Mutating a minibinder against a DUF4406 protein

The target is a DUF4406 domain-containing protein from Bacteroidota.

Target sequence: MKKCYIAGYIGDLPAEIYTANFEAAKQEVIALGFEPVSPLDLPHCHNRTWCDYMREDLIALLSCHSVYALRNWRKSPGATIEINLALSVGIHIIHQL

Starting binder sequence: GKQQEESKEEYLAGRDRKPTSSEVEELLYIAVEAVIEQLENITVEEIIQIKKSLQKVLIKLALQ

All structures and outcomes here are model predictions, and none has been tested experimentally.

Problem: Characterise the predicted binding outcome of G14R relative to the template, the best design so far (initially the starting binder).

Solution: Essentially unchanged binding. Gly14, in the binder's first helix, makes a backbone hydrogen bond to target Trp50. Arginine trades this for packing against the same tryptophan, with no net benefit. The template stays.

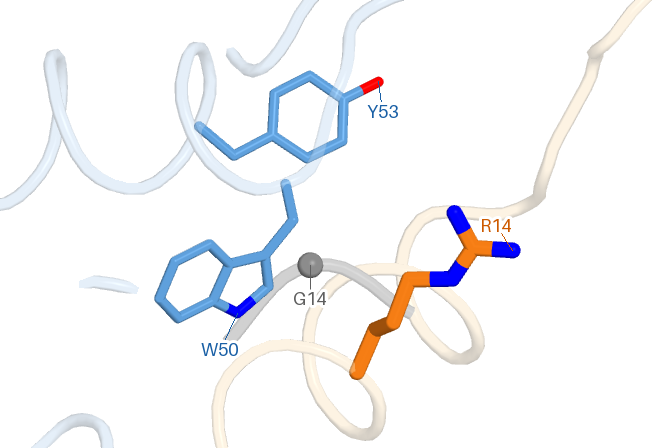
G14R beside target Trp50 and Tyr53, with the old residue gray, the new one orange and the target's residues blue. Each close-up shows one of several predicted models, with close polar atoms joined by dashes; a bond that most other predictions lack is treated as absent in the text.

Problem: In the second trial, what is the predicted effect of L12M+A31P on binding?

Solution: Negative, and strongly so. In the template, binder Leu12 packs against target Ile10 and Tyr18, while binder Ala31 grazes target Leu58. The variant cannot be placed reliably on the target and is discarded. Proline may disrupt the binder's second helix, but the trial does not separate the mutations.

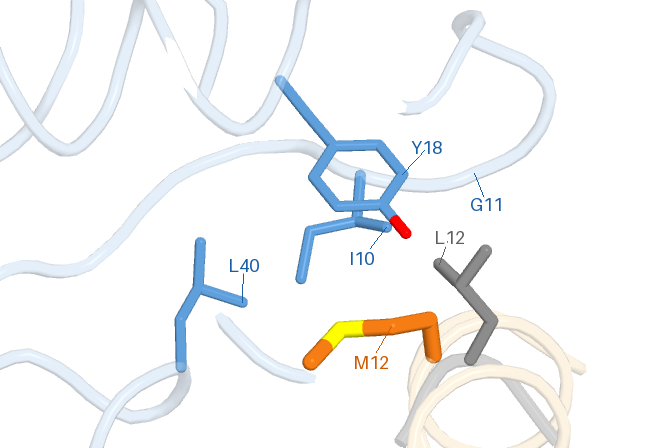
L12M near target Ile10, Gly11, Tyr18 and Leu40.

Problem: Is E10Q predicted to hurt binding?

Solution: No, it is essentially unchanged. Glu10, in the binder's first helix, forms a salt bridge with target Arg48. Uncharged glutamine gives this up and rests against target Tyr53, suggesting that the charge pair is dispensable. The template stays.

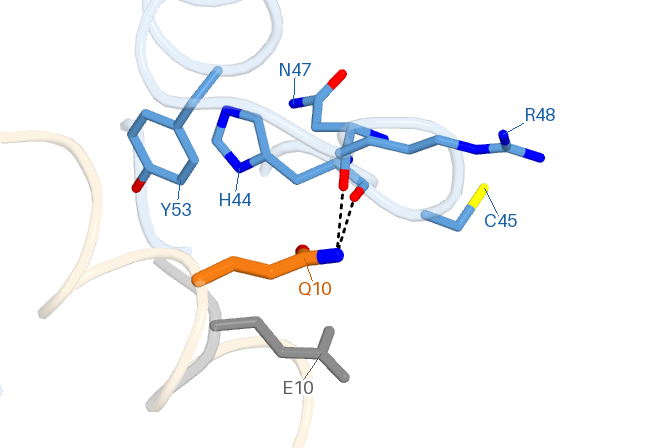
E10Q near target Asn47, Arg48 and Tyr53.

Problem: Which better describes the I50N variant in the predictions: a stronger binder than the template, or a weaker one?

Solution: A much weaker one, and it is dropped. Ile50, in the binder's third helix, covers target Ser88 and Val89. Asparagine hydrogen-bonds to Ser88 but leaves Val89, and binder Ser53 loses its own bond to Ser88. A polar amide probably cannot replace the hydrophobic packing here.

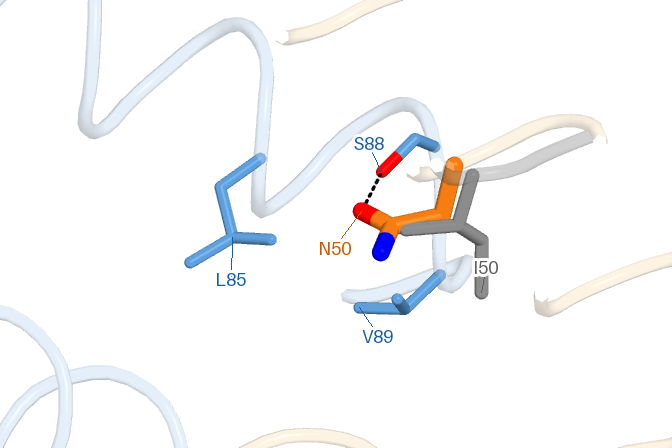
I50N beside target Leu85, Ser88 and Val89.

Problem: A basic question, but what does I30M do to predicted affinity?

Solution: It leaves it about the same. Ile30, in the binder's second helix, lies against target Arg55. The longer, flexible methionine also reaches target Cys51, but this brings no clear gain, and isoleucine stays.

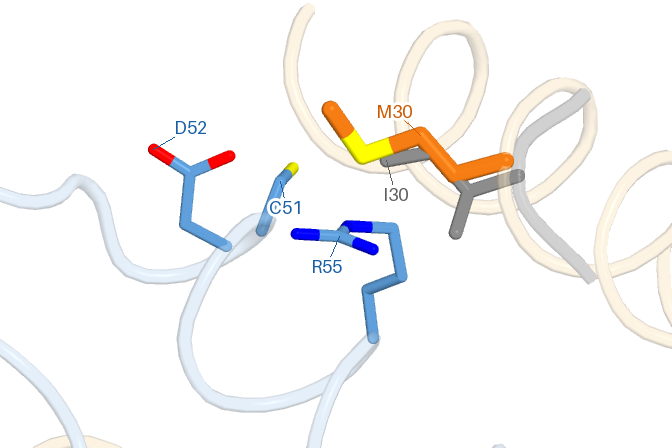
I30M near target Cys51, Asp52 and Arg55.

Problem: Characterise the predicted binding outcome of V57L.

Solution: Little change. Val57, in the binder's third helix, packs against target Asn84, and leucine extends to target Ile81 too. Binder Leu61 meanwhile loses touch with target Thr80, so gains and losses may cancel. Valine stays.

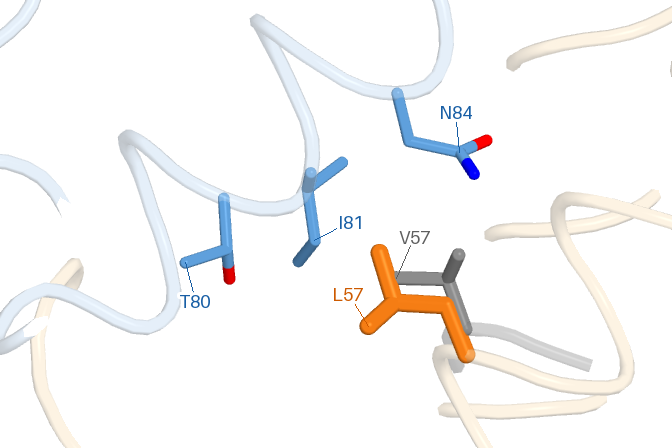
V57L beside target Thr80, Ile81 and Asn84.

Problem: What is the predicted effect of G14W on binding?

Solution: Neutral. Tryptophan keeps glycine's backbone hydrogen bond to target Trp50 and adds packing against Trp50 and Tyr53. However, binder Arg17 stops packing against Trp50, and binder Leu27 against target Leu58. The large ring fits, perhaps at other residues' expense, and is not adopted.

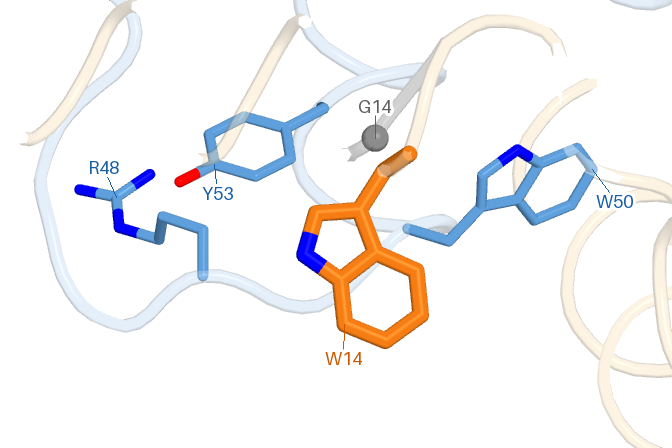
G14W among target Arg48, Trp50 and Tyr53.

Problem: Is S53I expected to hurt binding?

Solution: No, it makes little difference. Ser53, in the binder's third helix, hydrogen-bonds to target Ser88, whereas isoleucine simply packs there. Either kind of contact seems acceptable, and the template stays.

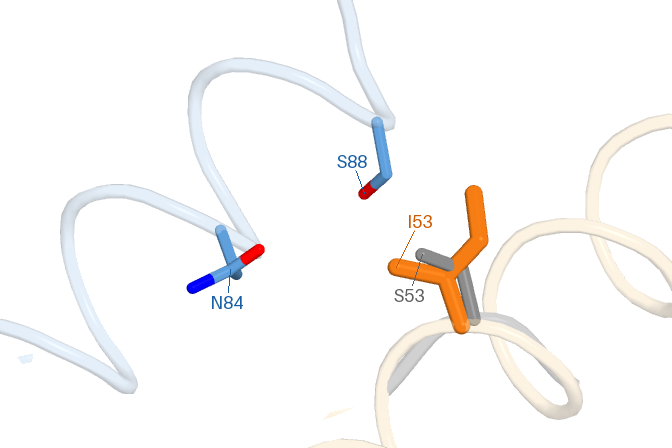
S53I beside target Asn84 and Ser88.

Problem: Is the L39F variant predicted to be a stronger binder than the template, or a weaker one?

Solution: A stronger one. Binder Leu39, in the loop after the second helix, packs against target Val89, as does phenylalanine. Binder Val35 now joins it, and binder Glu33 forms a salt bridge with target Arg55. Both additions also appeared with V57L, so they do not explain the gain alone; the larger ring may fill this hydrophobic spot better. L39F enters the template.

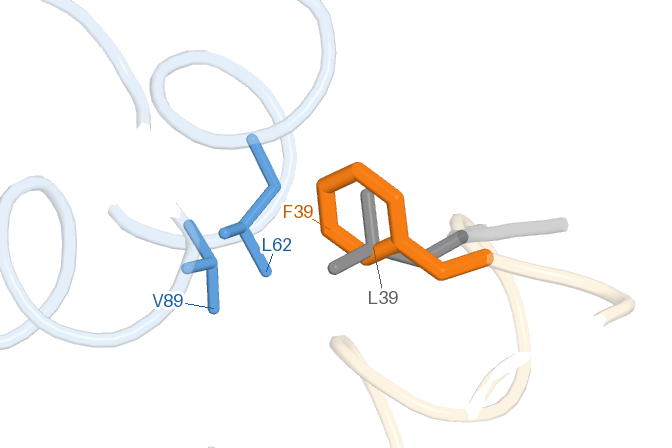
L39F near target Leu62 and Val89.

Problem: What does L12P do to predicted affinity for the target?

Solution: It leaves it much as it was. In the new template, binder Leu12 contacts target Ile10; proline also touches target Tyr18 and Leu40. Though often disruptive in helices, proline may be tolerated because the first helix ends soon afterwards. Leucine stays.

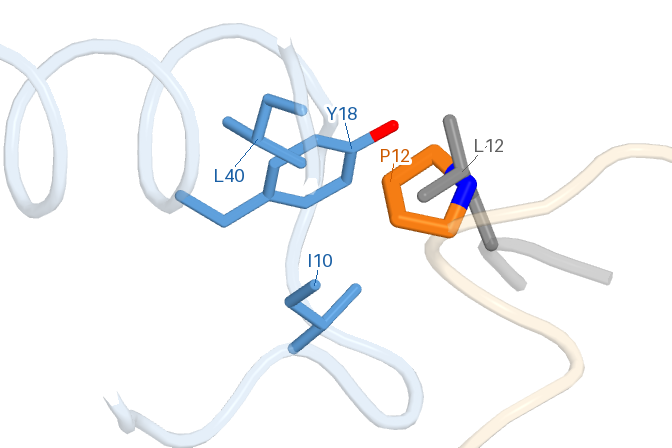
L12P among target Ile10, Tyr18 and Leu40.

Problem: Characterise the predicted binding outcome of L12S+A13H.

Solution: Essentially unchanged binding. Serine only brushes target Ile10, where leucine packed, and histidine finds no lasting partner, where alanine grazed target Gly11. Neither mutation is kept. The tolerance of binder position 12 hints that A31P caused the earlier setback with L12M+A31P, without proving it.

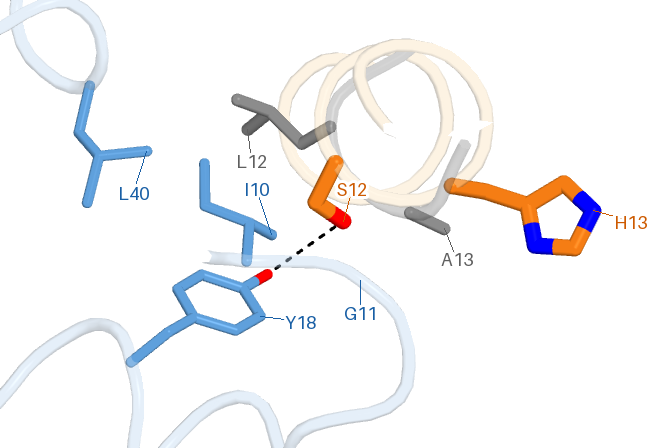
L12S+A13H near target Ile10, Gly11, Tyr18 and Leu40.

Problem: What is the predicted effect of R15K on binding?

Solution: Neutral. Arg15, in the loop after the binder's first helix, forms salt bridges with target Asp57 and Glu82. Lysine preserves them and also touches target Met54. Either positive side chain appears to suit this acidic site, and arginine stays.

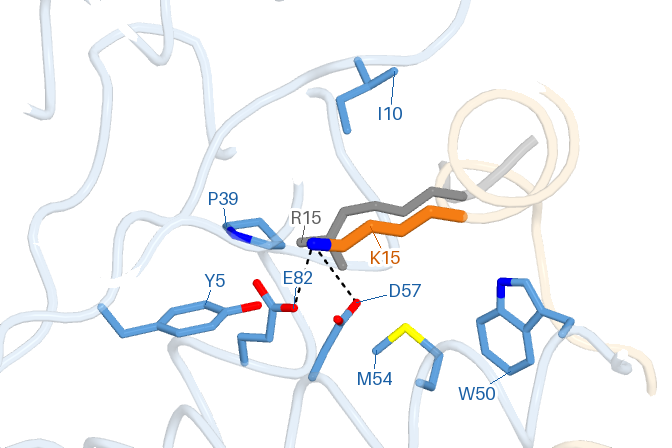
R15K near target Trp50, Met54, Asp57 and Glu82.

Problem: Is L61A predicted to hurt binding?

Solution: Yes, it hurts badly. Leu61, late in the binder's third helix, packs against target Pro77, Thr80 and Ile81. Alanine hardly reaches even Pro77, probably leaving this largely nonpolar patch uncovered. New contacts elsewhere do not compensate, and leucine stays.

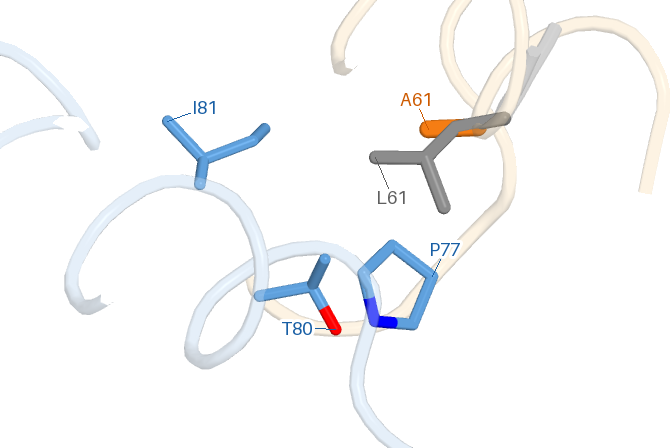
L61A beside target Pro77, Thr80 and Ile81.

Problem: Which better describes the E23A variant in the predictions: a stronger binder than the template, or a weaker one?

Solution: A weaker one. Glu23, in the binder's second helix, lies against target Trp50 and Cys51, while alanine reaches only Trp50. Glutamate makes no salt bridge with the target, so its length may be what counts. The mutation is dropped.

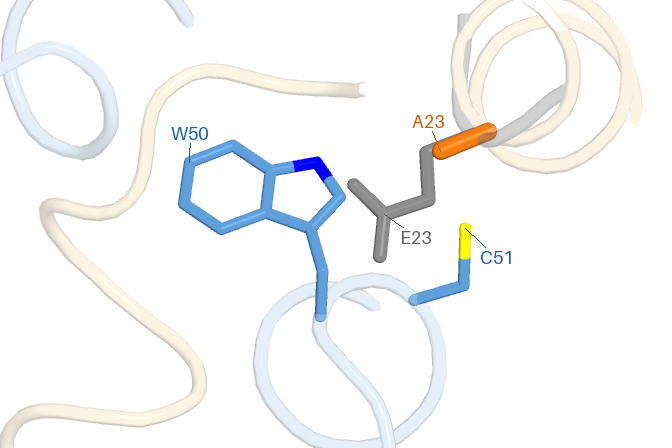
E23A beside target Trp50 and Cys51.

Problem: What does G14I+K18R do to predicted affinity?

Solution: It raises it. Binder Gly14 only skims target Trp50 in this template, whereas isoleucine packs against Trp50 and Tyr53. Binder Lys18, in the following loop, has no persistent partner, whereas arginine rests on target Pro77. Binder Ser7 also gains contacts with target His44, Cys45 and His46. Added packing may explain the gain, but neither mutation can be credited alone, especially as G14W reached the same aromatics without benefit. Both enter the template.

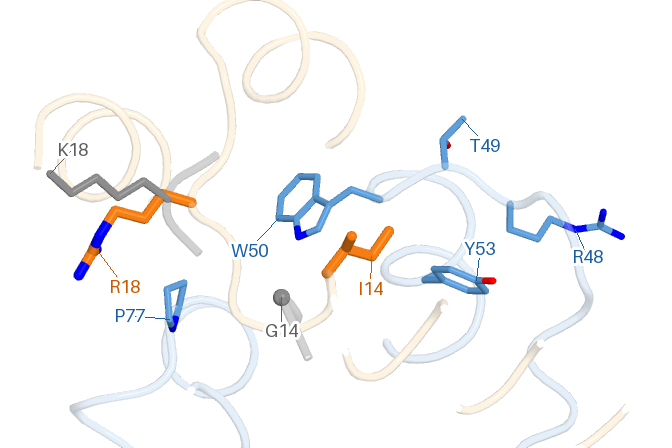
G14I+K18R near target Trp50, Tyr53 and Pro77.

Problem: Characterise the predicted binding outcome of E10S.

Solution: About the same binding. Binder Glu10 now hydrogen-bonds to target His46 and the backbone of Asn47. Serine keeps the Asn47 bond, while binder Glu6 and Ser7 pick up bonds to His46. Again the charge looks optional, and the template stays.

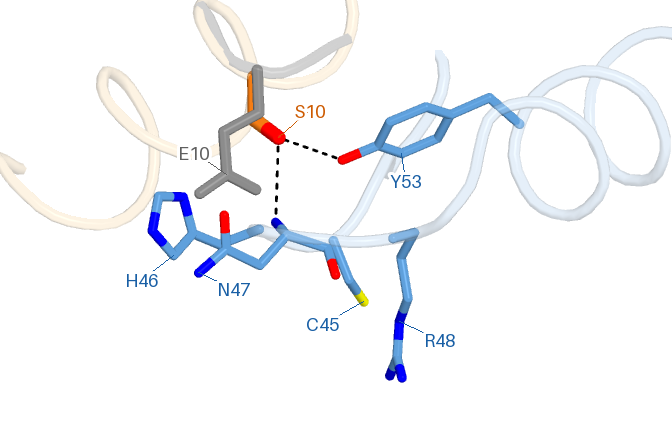
E10S near target His46, Asn47 and Arg48.

Problem: What is the predicted effect of S7E+E10S on binding?

Solution: Neutral. Glutamate at binder position 7 keeps serine's packing against target Cys45 and His46 but loses its hydrogen bond to the His44 backbone. Binder Ser10 packs against His46 and bonds to target Tyr53 in place of Glu10's partners. This target loop seems to accept several polar arrangements. Neither mutation is kept.

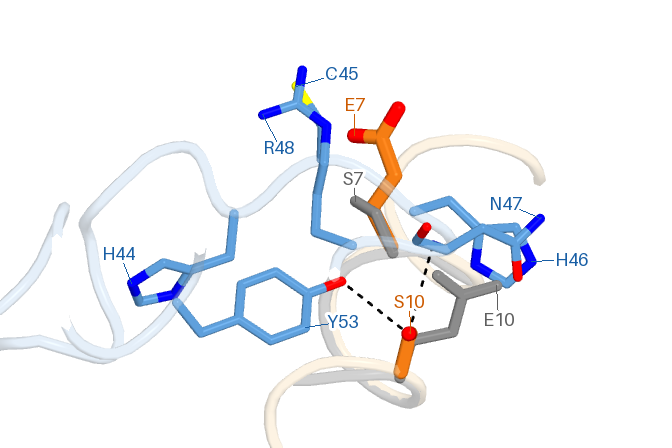
S7E+E10S near target His44, Cys45, His46 and Tyr53.

Problem: Is D16G expected to hurt binding?

Solution: Yes, it hurts. Asp16, in the loop after the binder's first helix, hydrogen-bonds to target Ser76 and the backbone of Ile10 and Gly11, and packs against Tyr9 and Pro77. Glycine holds none of these contacts and may also loosen the loop. Aspartate stays.

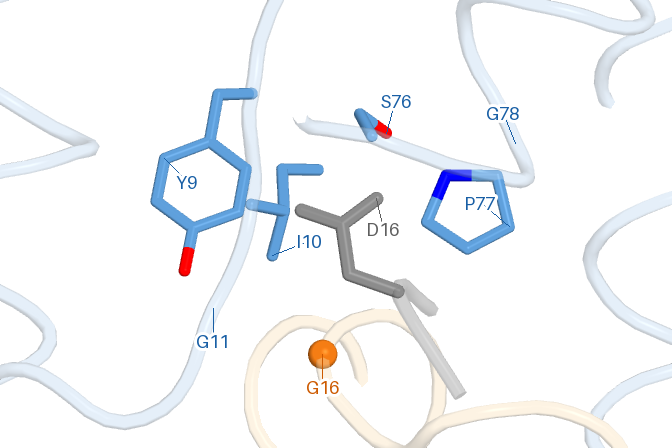
D16G among target Tyr9, Ile10, Gly11, Ser76 and Pro77.

The best design carries G14I+K18R+L39F and is predicted to bind far better than the starting binder, with a confidently modelled interface.

Final binder sequence: GKQQEESKEEYLAIRDRRPTSSEVEELLYIAVEAVIEQFENITVEEIIQIKKSLQKVLIKLALQ

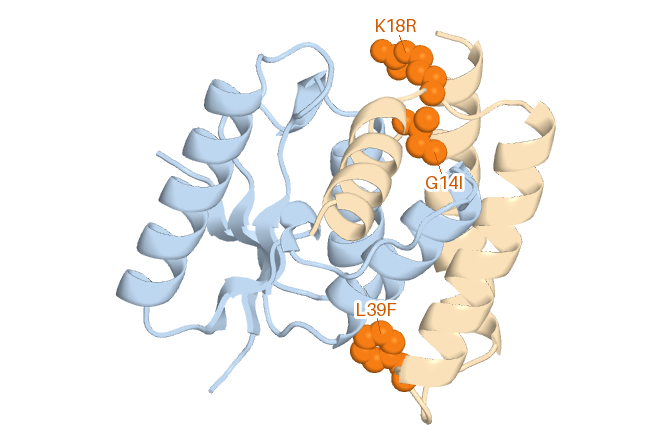
The final complex, with the target pale blue, the binder pale orange and the side chains that differ from the start as orange spheres.

The predictions favor substantial hydrophobic side chains at two sites: binder Ile50 and Phe39 against target Val89, and binder Leu61 against target Pro77, Thr80 and Ile81. They also favor Asp16, whose carboxylate suits the hydrogen-bond donors of the target's loops, and the reach of Glu23 across target Trp50 and Cys51. Binder Ile14 and Arg18 are favored as a pair, covering target Trp50, Tyr53 and Pro77. Arginine or lysine at binder position 15 complements target Asp57 and Glu82, though no uncharged residue was tried.

Binder positions 7, 10, 12, 13, 30, 53 and 57 tolerate some variation, and extra contacts alone do not ensure a predicted gain. The changes to avoid are a polar residue such as asparagine at binder position 50, truncation at 16, 23 or 61 and, more tentatively, proline within the second helix.